# Designing a minibinder for a SUKH-3 domain containing protein

The target is a SUKH-3 domain containing protein.

Target sequence: MSGWSPEIDEVLEASGWTPGRKVDTARWRSMFEAVGLAMHDAAEAFLQEFGGLTVDVSGPGISCARTPFELDPELAWGEEGRFTEWGEDIGRHLYPLGELDHGRFFLGIDEAGVIHLVETWVASFGPMPHAMENLVLGVAPRRIDEGDEQAGLPS

Starting binder sequence: EPRFFRGLNREEIRRVLDEWAREMGYDGEGSDLLFATALLPDEEERERRLEVLEEVRERWLERNR

A model of the two together, with the target as the first chain:
């Protein structure tokens, strides 16, 4: 038993995950080191276990829609500056994990293991392993970007 | 596939999103509309809004690039 609920285990296993999964992360590390993004320990741990998976969920979730997500950092290639800029804004080191909702939004992870939904804002799914439950079951992330005070914070 | 905003900087993205918000009849910031749209449980409405965003993005690129 992985410590997840059986529902989450089933979804992850259908995507190719197994307990004890460990994949090589060297390719992603090399790619992003070349452009100044170092793979921190939380990113490496996550990607060793889940890297390369596509989790194909859909339908209504607990507090937002469940949408598919693809866990391949290479999908963020060419957009690494986005992670650097948002990381600086929130005081964290964000590393790309992949995409949510058919490539519409980025996923990233900070050094504390918190998974984020990244676009023109940053929203938090909370830390692993709970973040994976939120992604699979459709729990809305919490927006944490401070926004631009001069640009008229929308809240 | 490609991100809606690949190759655009944050200010360009904000401009596209704000134009989209106007077309959708939303008075607030386009960035806020995008976040609200990303969370919509109604897949058909979410897809409809994002389809309009794609059209706005294309027109914006034609004018500005």
């Amino acid at each position: 038993m992985s410590g997840w609920s059986p529902e989450i285990d089933e979804v992850l296993e259908a995507s190719g995950w197994t307990p004890g999964r460990k994949v090589d992360t060297a390719r992603w590390r090399s790619m992003f080191e070349a452009v100044g993004l170092a793979m921190h320990d939380a990113a490496e741990a996550f990607l060793q276990e889940f890297g390369g998976l596509t989790v194909d969920v859909s339908g209504p979730g607990i507090s937002c829609a469940r949408t598919p997500f693809e866990l391949d950092p290479e999908l963020a290639w060419g957009e690494e500056g986005r992670f650097t800029e948002w990381g600086e804004d929130i005081g964290r080191h964000l590393y790309p994990l992949g995409e949510l909702d058919h490539g519409r939004f980025f996923l990233g992870i900070d050094e504390a293991g918190v998974i984020h939904l990244v676009e023109t804002w940053v929203a938090s799914f909370g830390p692993m392993p709970h973040a994976m439950e939120n992604l699979v079951l459709g729990v809305a992330p919490r927006r944490i970007d401070e926004g631009d005070e001069q640009a008229g914070l929308p809240s | 596939e490609p991100r809606f905003f690949r190759g655009l900087n944050r200010e360009e993205i904000r401009r596209v999103l704000d134009e989209w918000a106007r077309e959708m009849g939303y008075d607030g910031e386009g960035s806020d509309l995008l976040f609200a749209t990303a969370l919509l449980p109604d897949e058909e409405e979410r897809e409809r809004r994002l389809e309009v965003l794609e059209e706005v993005r294309e027109r914006w690129l034609e004018r500005n690039r």

Every structure and binding effect described here is predicted by computation, not measured.

## 1. What does L8Y/L34G do to the starting binder?

It is predicted to weaken binding greatly, so the start remains the template, the best design so far. Binder L8 only grazed target R82, but L34 in helix 2 sat against target F105, E119 and W121. Glycine removes that side chain and may loosen the helix, though the variant cannot be placed reliably enough to tell.

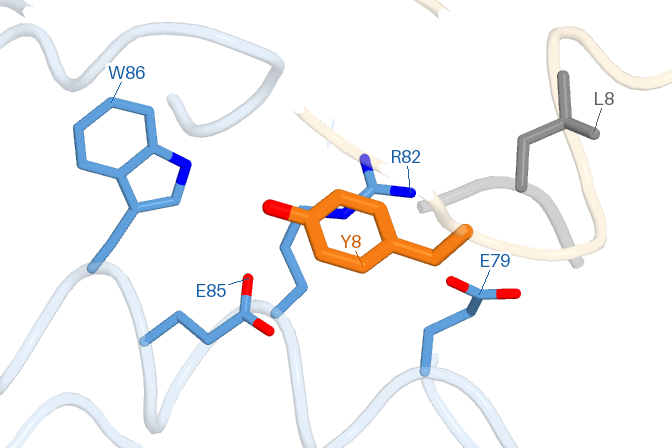
L8Y laid onto the earlier pose near target E79, R82, E85 and W86, with the old side chain gray, the new one orange and target residues blue. Throughout, dashed lines are the polar contacts of just the one model drawn; only those that persist from model to model count as bonds in the text.

## 2. How does D32T/L34I/E47R fare?

This variant scores below the template. Two salt bridges disappear, from binder D32 to target R143 and from binder E47 to target R104. I34 keeps target F105 and W121 but misses E119. Any of these losses could contribute.

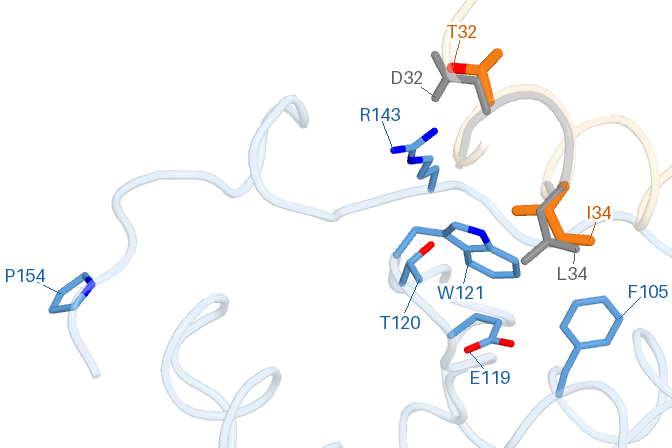
L34I and D32T beside target F105, E119, W121 and R143.

## 3. What follows from I13N/E29D?

Predicted binding hardly changes, and the template stays. Asparagine in helix 1 rests against target T120 as isoleucine did, while loop position 29 has no lasting contact with either acid in place.

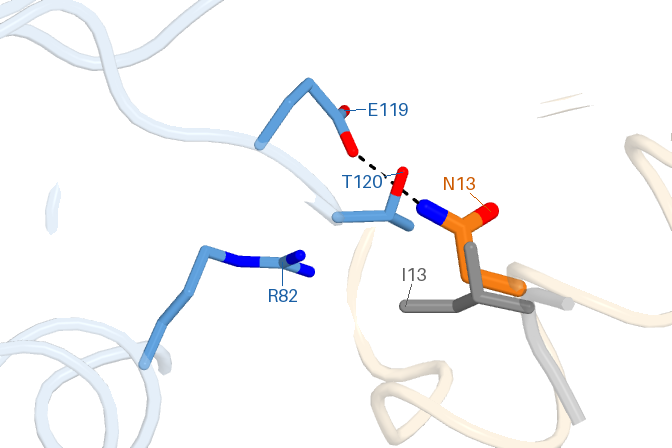
I13N near target R82, E119 and T120.

## 4. What is the effect of R3S/R10H?

The pair is predicted to diminish binding. In the binder's opening loop, S3 hydrogen-bonds to target E99 and G103 but lacks arginine's salt bridge and packing. In helix 1, H10 meets target R82, giving up packing against target W86 and salt bridges to E85 and D89. The new hydrogen bonds apparently do not make up for two long, charged side chains.

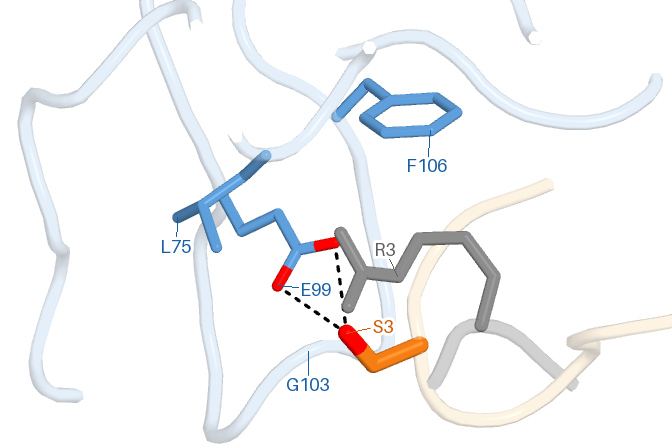
R3S among target L75, E99, G103 and F106.

## 5. How does R14K/E47F compare?

It scores level with the template and is set aside. Neither residue at binder position 14 holds a contact. F47 in helix 3 gives up the salt bridge to target R104 but also removes a negative charge near target D101, so the effects may cancel.

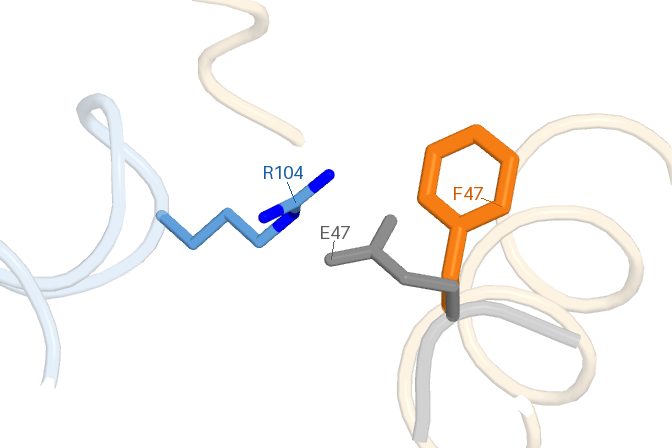
E47F beside target R104.

## 6. What happens with R10I/S31Y?

The variant is expected to be a much weaker binder. I10 cannot form salt bridges with target E85 and D89, and it no longer meets W86. Y31 in helix 2 leans on target T120 but loses serine's hydrogen bond to it, along with the backbone bond to target W121. Disrupting two polar patches at once probably explains the drop.

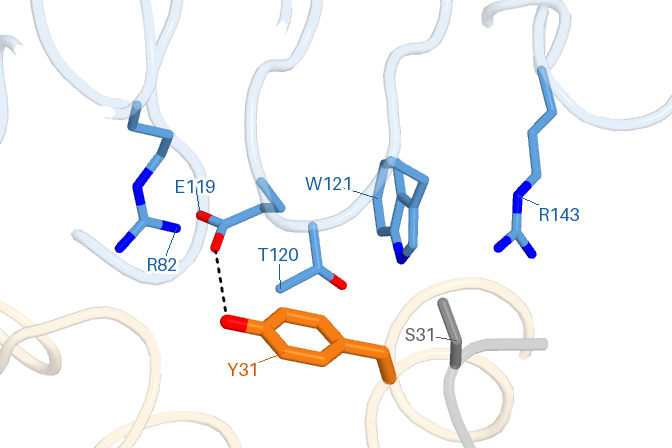
S31Y near target E119, T120 and W121.

## 7. Where does F5I/L40Q rank?

It scores about even, leaving the template unchanged. I5 in the opening loop keeps contact with target E119 and adds R82 and F106, suggesting that a ring is optional here. Binder position 40 only brushes target A65 either way.

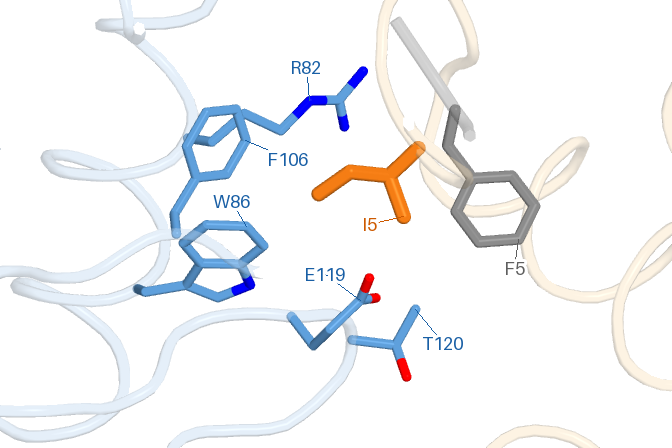
F5I among target R82, F106 and E119.

## 8. What does E1R do?

E1R is predicted to strengthen binding and joins the template. The binder's terminal glutamate only skimmed target E99 and H102, whereas arginine lies against H102 and hydrogen-bonds to its backbone. A positive charge may also suit this stretch of the target, which includes acidic E99 and D101.

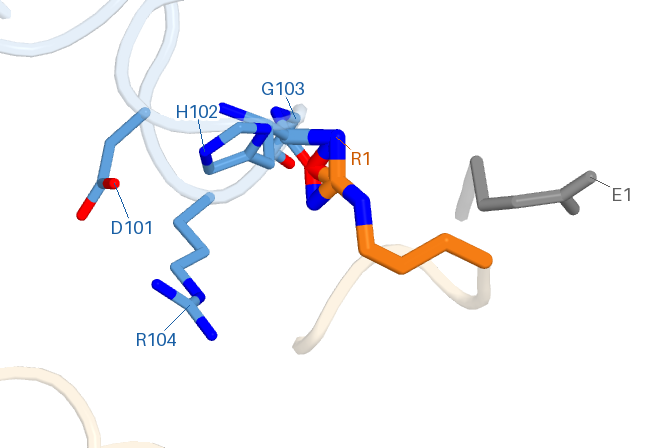
E1R beside target D101, H102, G103 and R104.

## 9. How does L39W/E43D/R46K fare?

Expected binding stays much the same, as does the template. W39 in helix 2 retains leucine's partners and also reaches target L100 and L117. In helix 3, K46 preserves the salt bridge to target D101, and D43 remains peripheral. The wider contact brings no net gain in this combination.

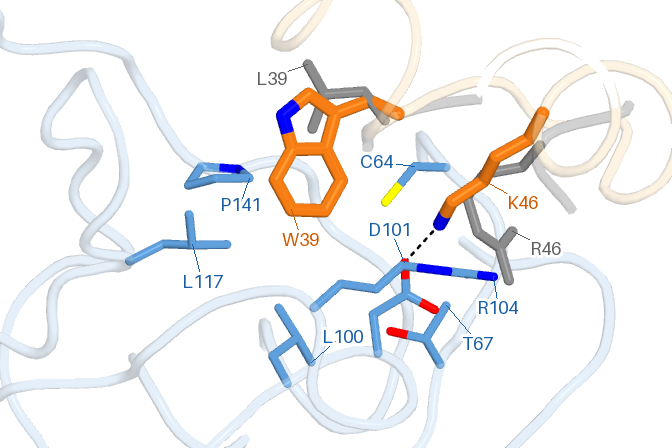
L39W and R46K near target C64, L100, D101, R104, L117 and P141.

## 10. What comes of R14Y/T37V/E43P?

Together these mutations are predicted to boost binding, and all three carry forward. Unlike arginine, Y14 rests on target T120 and hydrogen-bonds to its backbone. P43 settles against target G59, P60 and A65, where glutamate only grazed G59, and binder L40 gains a backbone bond to target A65. Proline may steady the start of helix 3. Binder position 37 stays out of contact, but no mutation can be credited alone.

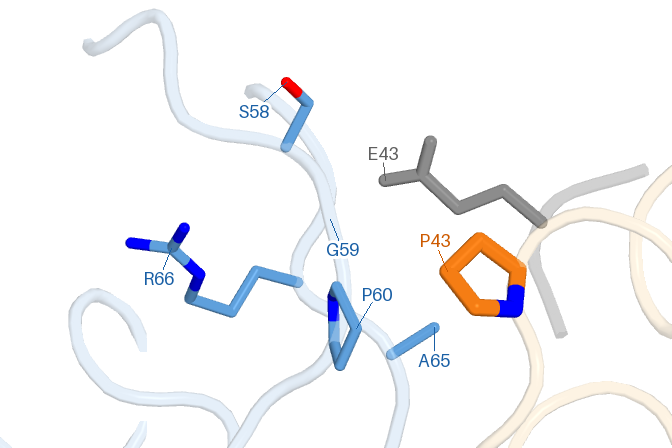
E43P beside target G59, P60 and A65.

## 11. How does R3H/N9S compare?

It scores above the template and replaces it. H3 gives up the salt bridge to target E99, yet still touches E99 and G103 and adds R104 and F106. Binder F4 gains a backbone hydrogen bond to target G103. The compact ring may seat the loop better, although S9, which like asparagine has no stable contact, could help indirectly.

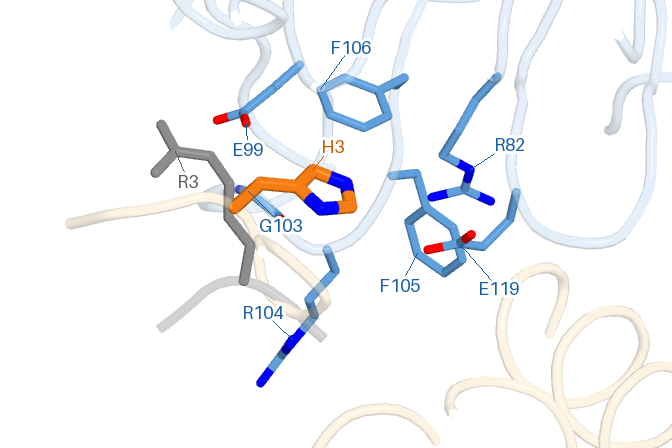
R3H among target E99, G103, R104 and F106.

## 12. What is the effect of R6M/P41T?

Little change in binding is predicted, so neither mutation is kept. M6 trades hydrogen bonds to the backbone of target L75 and W77 for contact with E79. In another binder loop, T41 sits more firmly than proline against target P60 and C64, perhaps compensating.

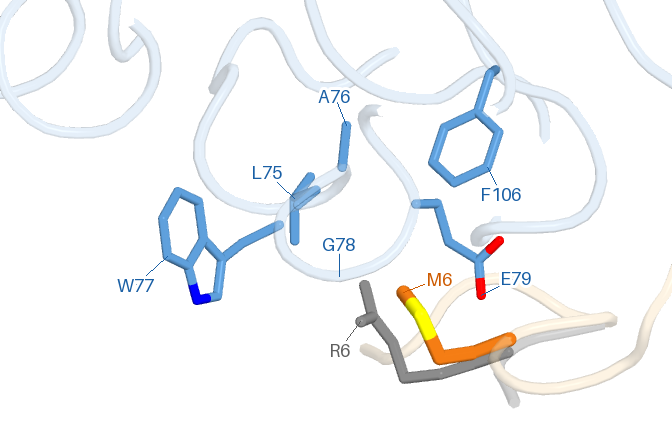
R6M near target L75, W77 and E79.

## 13. What happens with E58L?

The variant scores on a par with the template, which stays. Neither glutamate nor leucine at this helix 3 position makes lasting contact with the target.

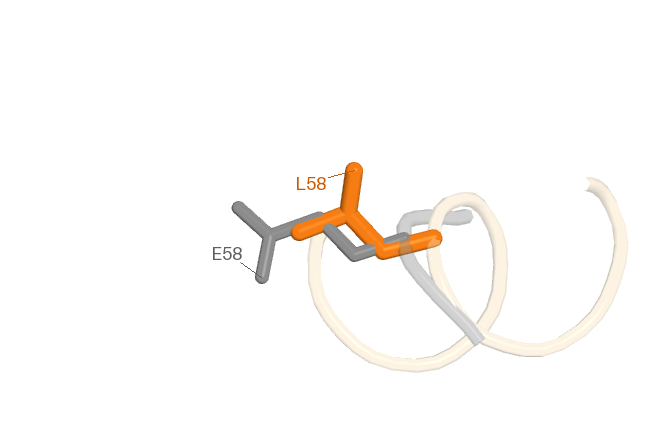
E58L, with no target residue close enough to draw.

## 14. What does F5H/F35V do?

It is predicted to diminish binding sharply. H5 keeps contact with target E119 and adds a hydrogen bond to it. In helix 2, the smaller V35 retains target W121 and R143 but loses A123, and binder S31 loses both its hydrogen bonds. A poorer seat for helix 2 is plausible, though polarity at position 5 may also cost something.

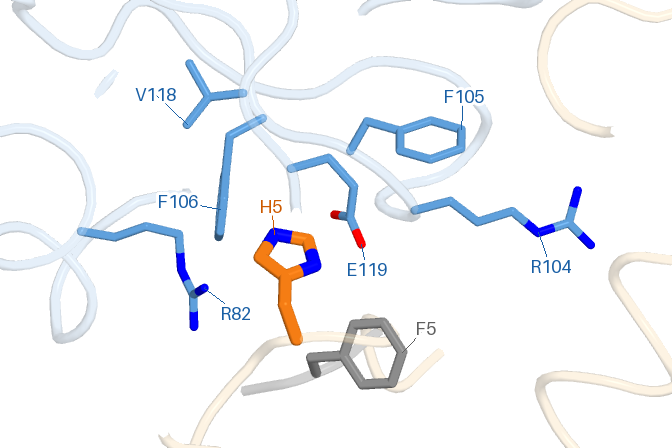
F5H among target R82, F106 and E119.

## 15. How does F35N fare?

This single mutation is predicted to weaken binding. Phenylalanine spanned target W121, A123 and R143, while asparagine reaches only W121, albeit with a hydrogen bond. Binder S31 also loses its backbone bond to target W121. The patch seems to prefer a broad nonpolar ring.

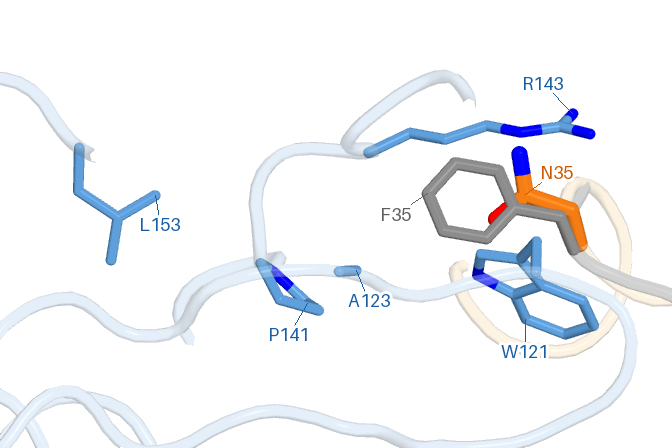
F35N beside target W121, A123 and R143.

## 16. What follows from A38S?

Predicted binding holds steady, and the template keeps alanine. Both side chains lie against target F105 from helix 2, probably because they are similar in size.

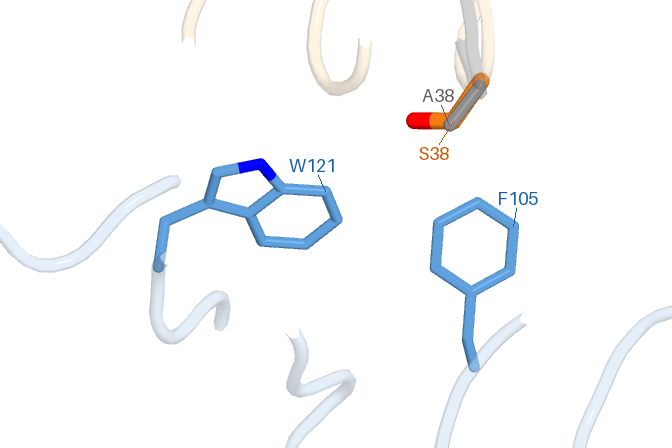
A38S near target F105 and W121.

## 17. Where does Y14K/S31D/L50F rank?

It is expected to be a comparable binder and is not adopted. K14 and D31 both lose hydrogen bonds to target T120, though D31 keeps the backbone bond to target W121. In helix 3, F50 adds target F105 to leucine's contact with R104, which may offset the losses.

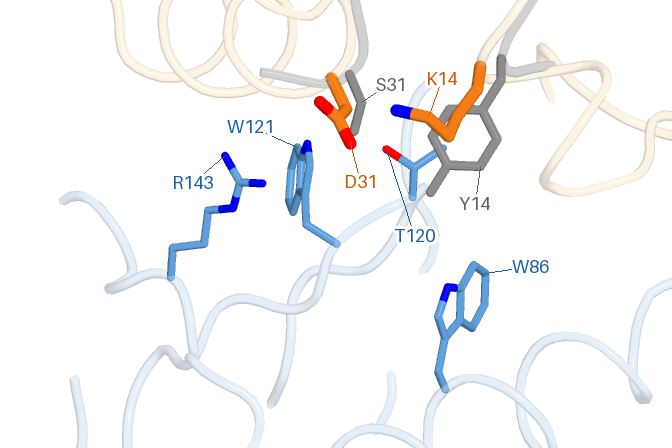
S31D and Y14K near target W86, T120, W121 and R143.

## 18. What comes of F5D/L34W?

This variant scores far below the template. D5 gains a salt bridge to target R82 but brings negative charge close to target E79 and E119, where phenylalanine was neutral. W34 keeps leucine's partners and hydrogen-bonds to target E119, yet binder F35 loses target A123. Charge repulsion and crowding are both possible causes.

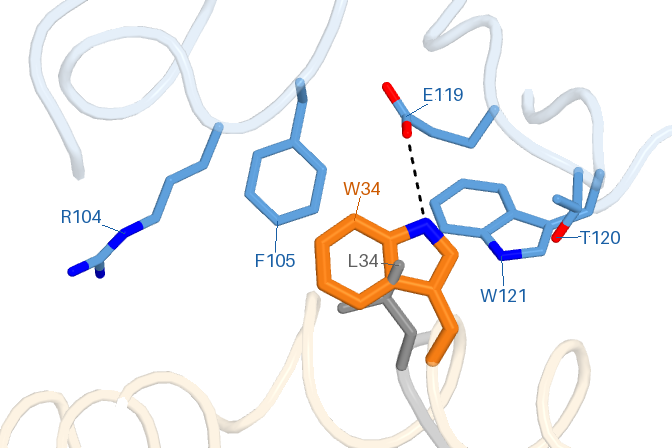
L34W among target F105, E119 and W121.

## 19. How does H3R/S31V compare?

The pair is predicted to weaken binding. R3 recovers the salt bridge to target E99 but loses R104 and F106, and binder F4 loses its backbone bond to target G103. V31 keeps its backbone bond to target W121, but neither it nor binder Y14 now hydrogen-bonds to target T120. Both mutations may contribute.

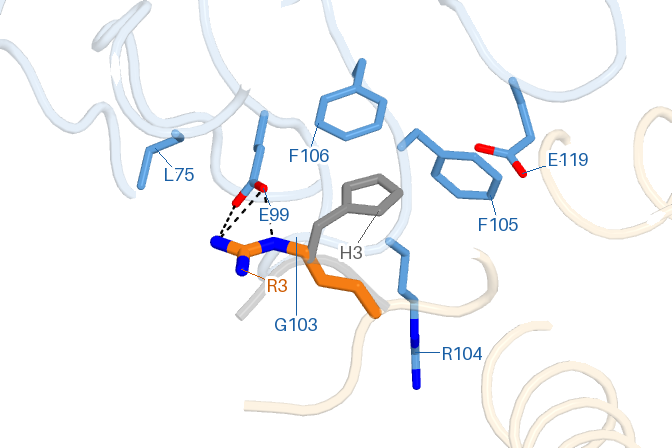
H3R among target E99, G103, R104 and F106.

## What does this target want from a binder?

The best design is variant 11, which carries E1R/R3H/N9S/R14Y/T37V/E43P. It scores far above the start, and its interface is confidently predicted.

Final binder sequence: RPHFFRGLSREEIYRVLDEWAREMGYDGEGSDLLFAVALLPDPEERERRLEVLEEVRERWLERNR

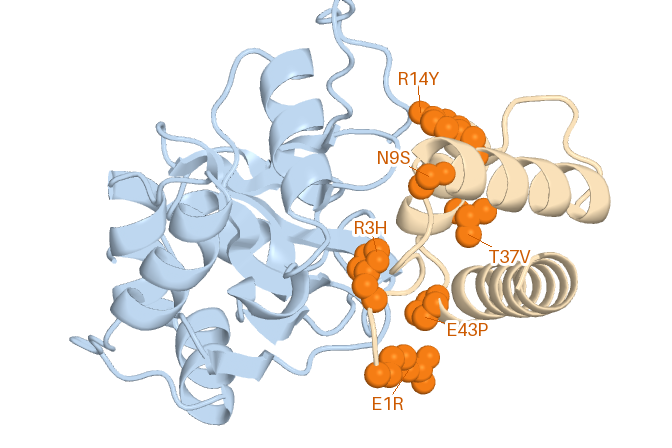
The final complex, with the target pale blue, the binder pale orange and side chains that differ from the start as orange spheres.

The predictions favor a nonpolar face on binder helix 2 against target F105 and W121: leucine at 34, phenylalanine at 35 and a small residue at 38. Beside them, position 31 appears to suit a small polar side chain, with its backbone bonded to target W121.

In the binder's opening loop, they favor arginine at 1, histidine at 3 and a hydrophobic residue at 5. The best design also pairs binder R10, D32 and R46 with target E85, R143 and D101, respectively. Binder Y14 and P43 extend the interface, though their separate contributions are unresolved.

The predictions argue against shrinking binder F35. With less certainty, because these mutations came in combinations, they also disfavor replacing L34 or R10, putting tyrosine or valine at 31, or placing a polar or acidic residue at 5.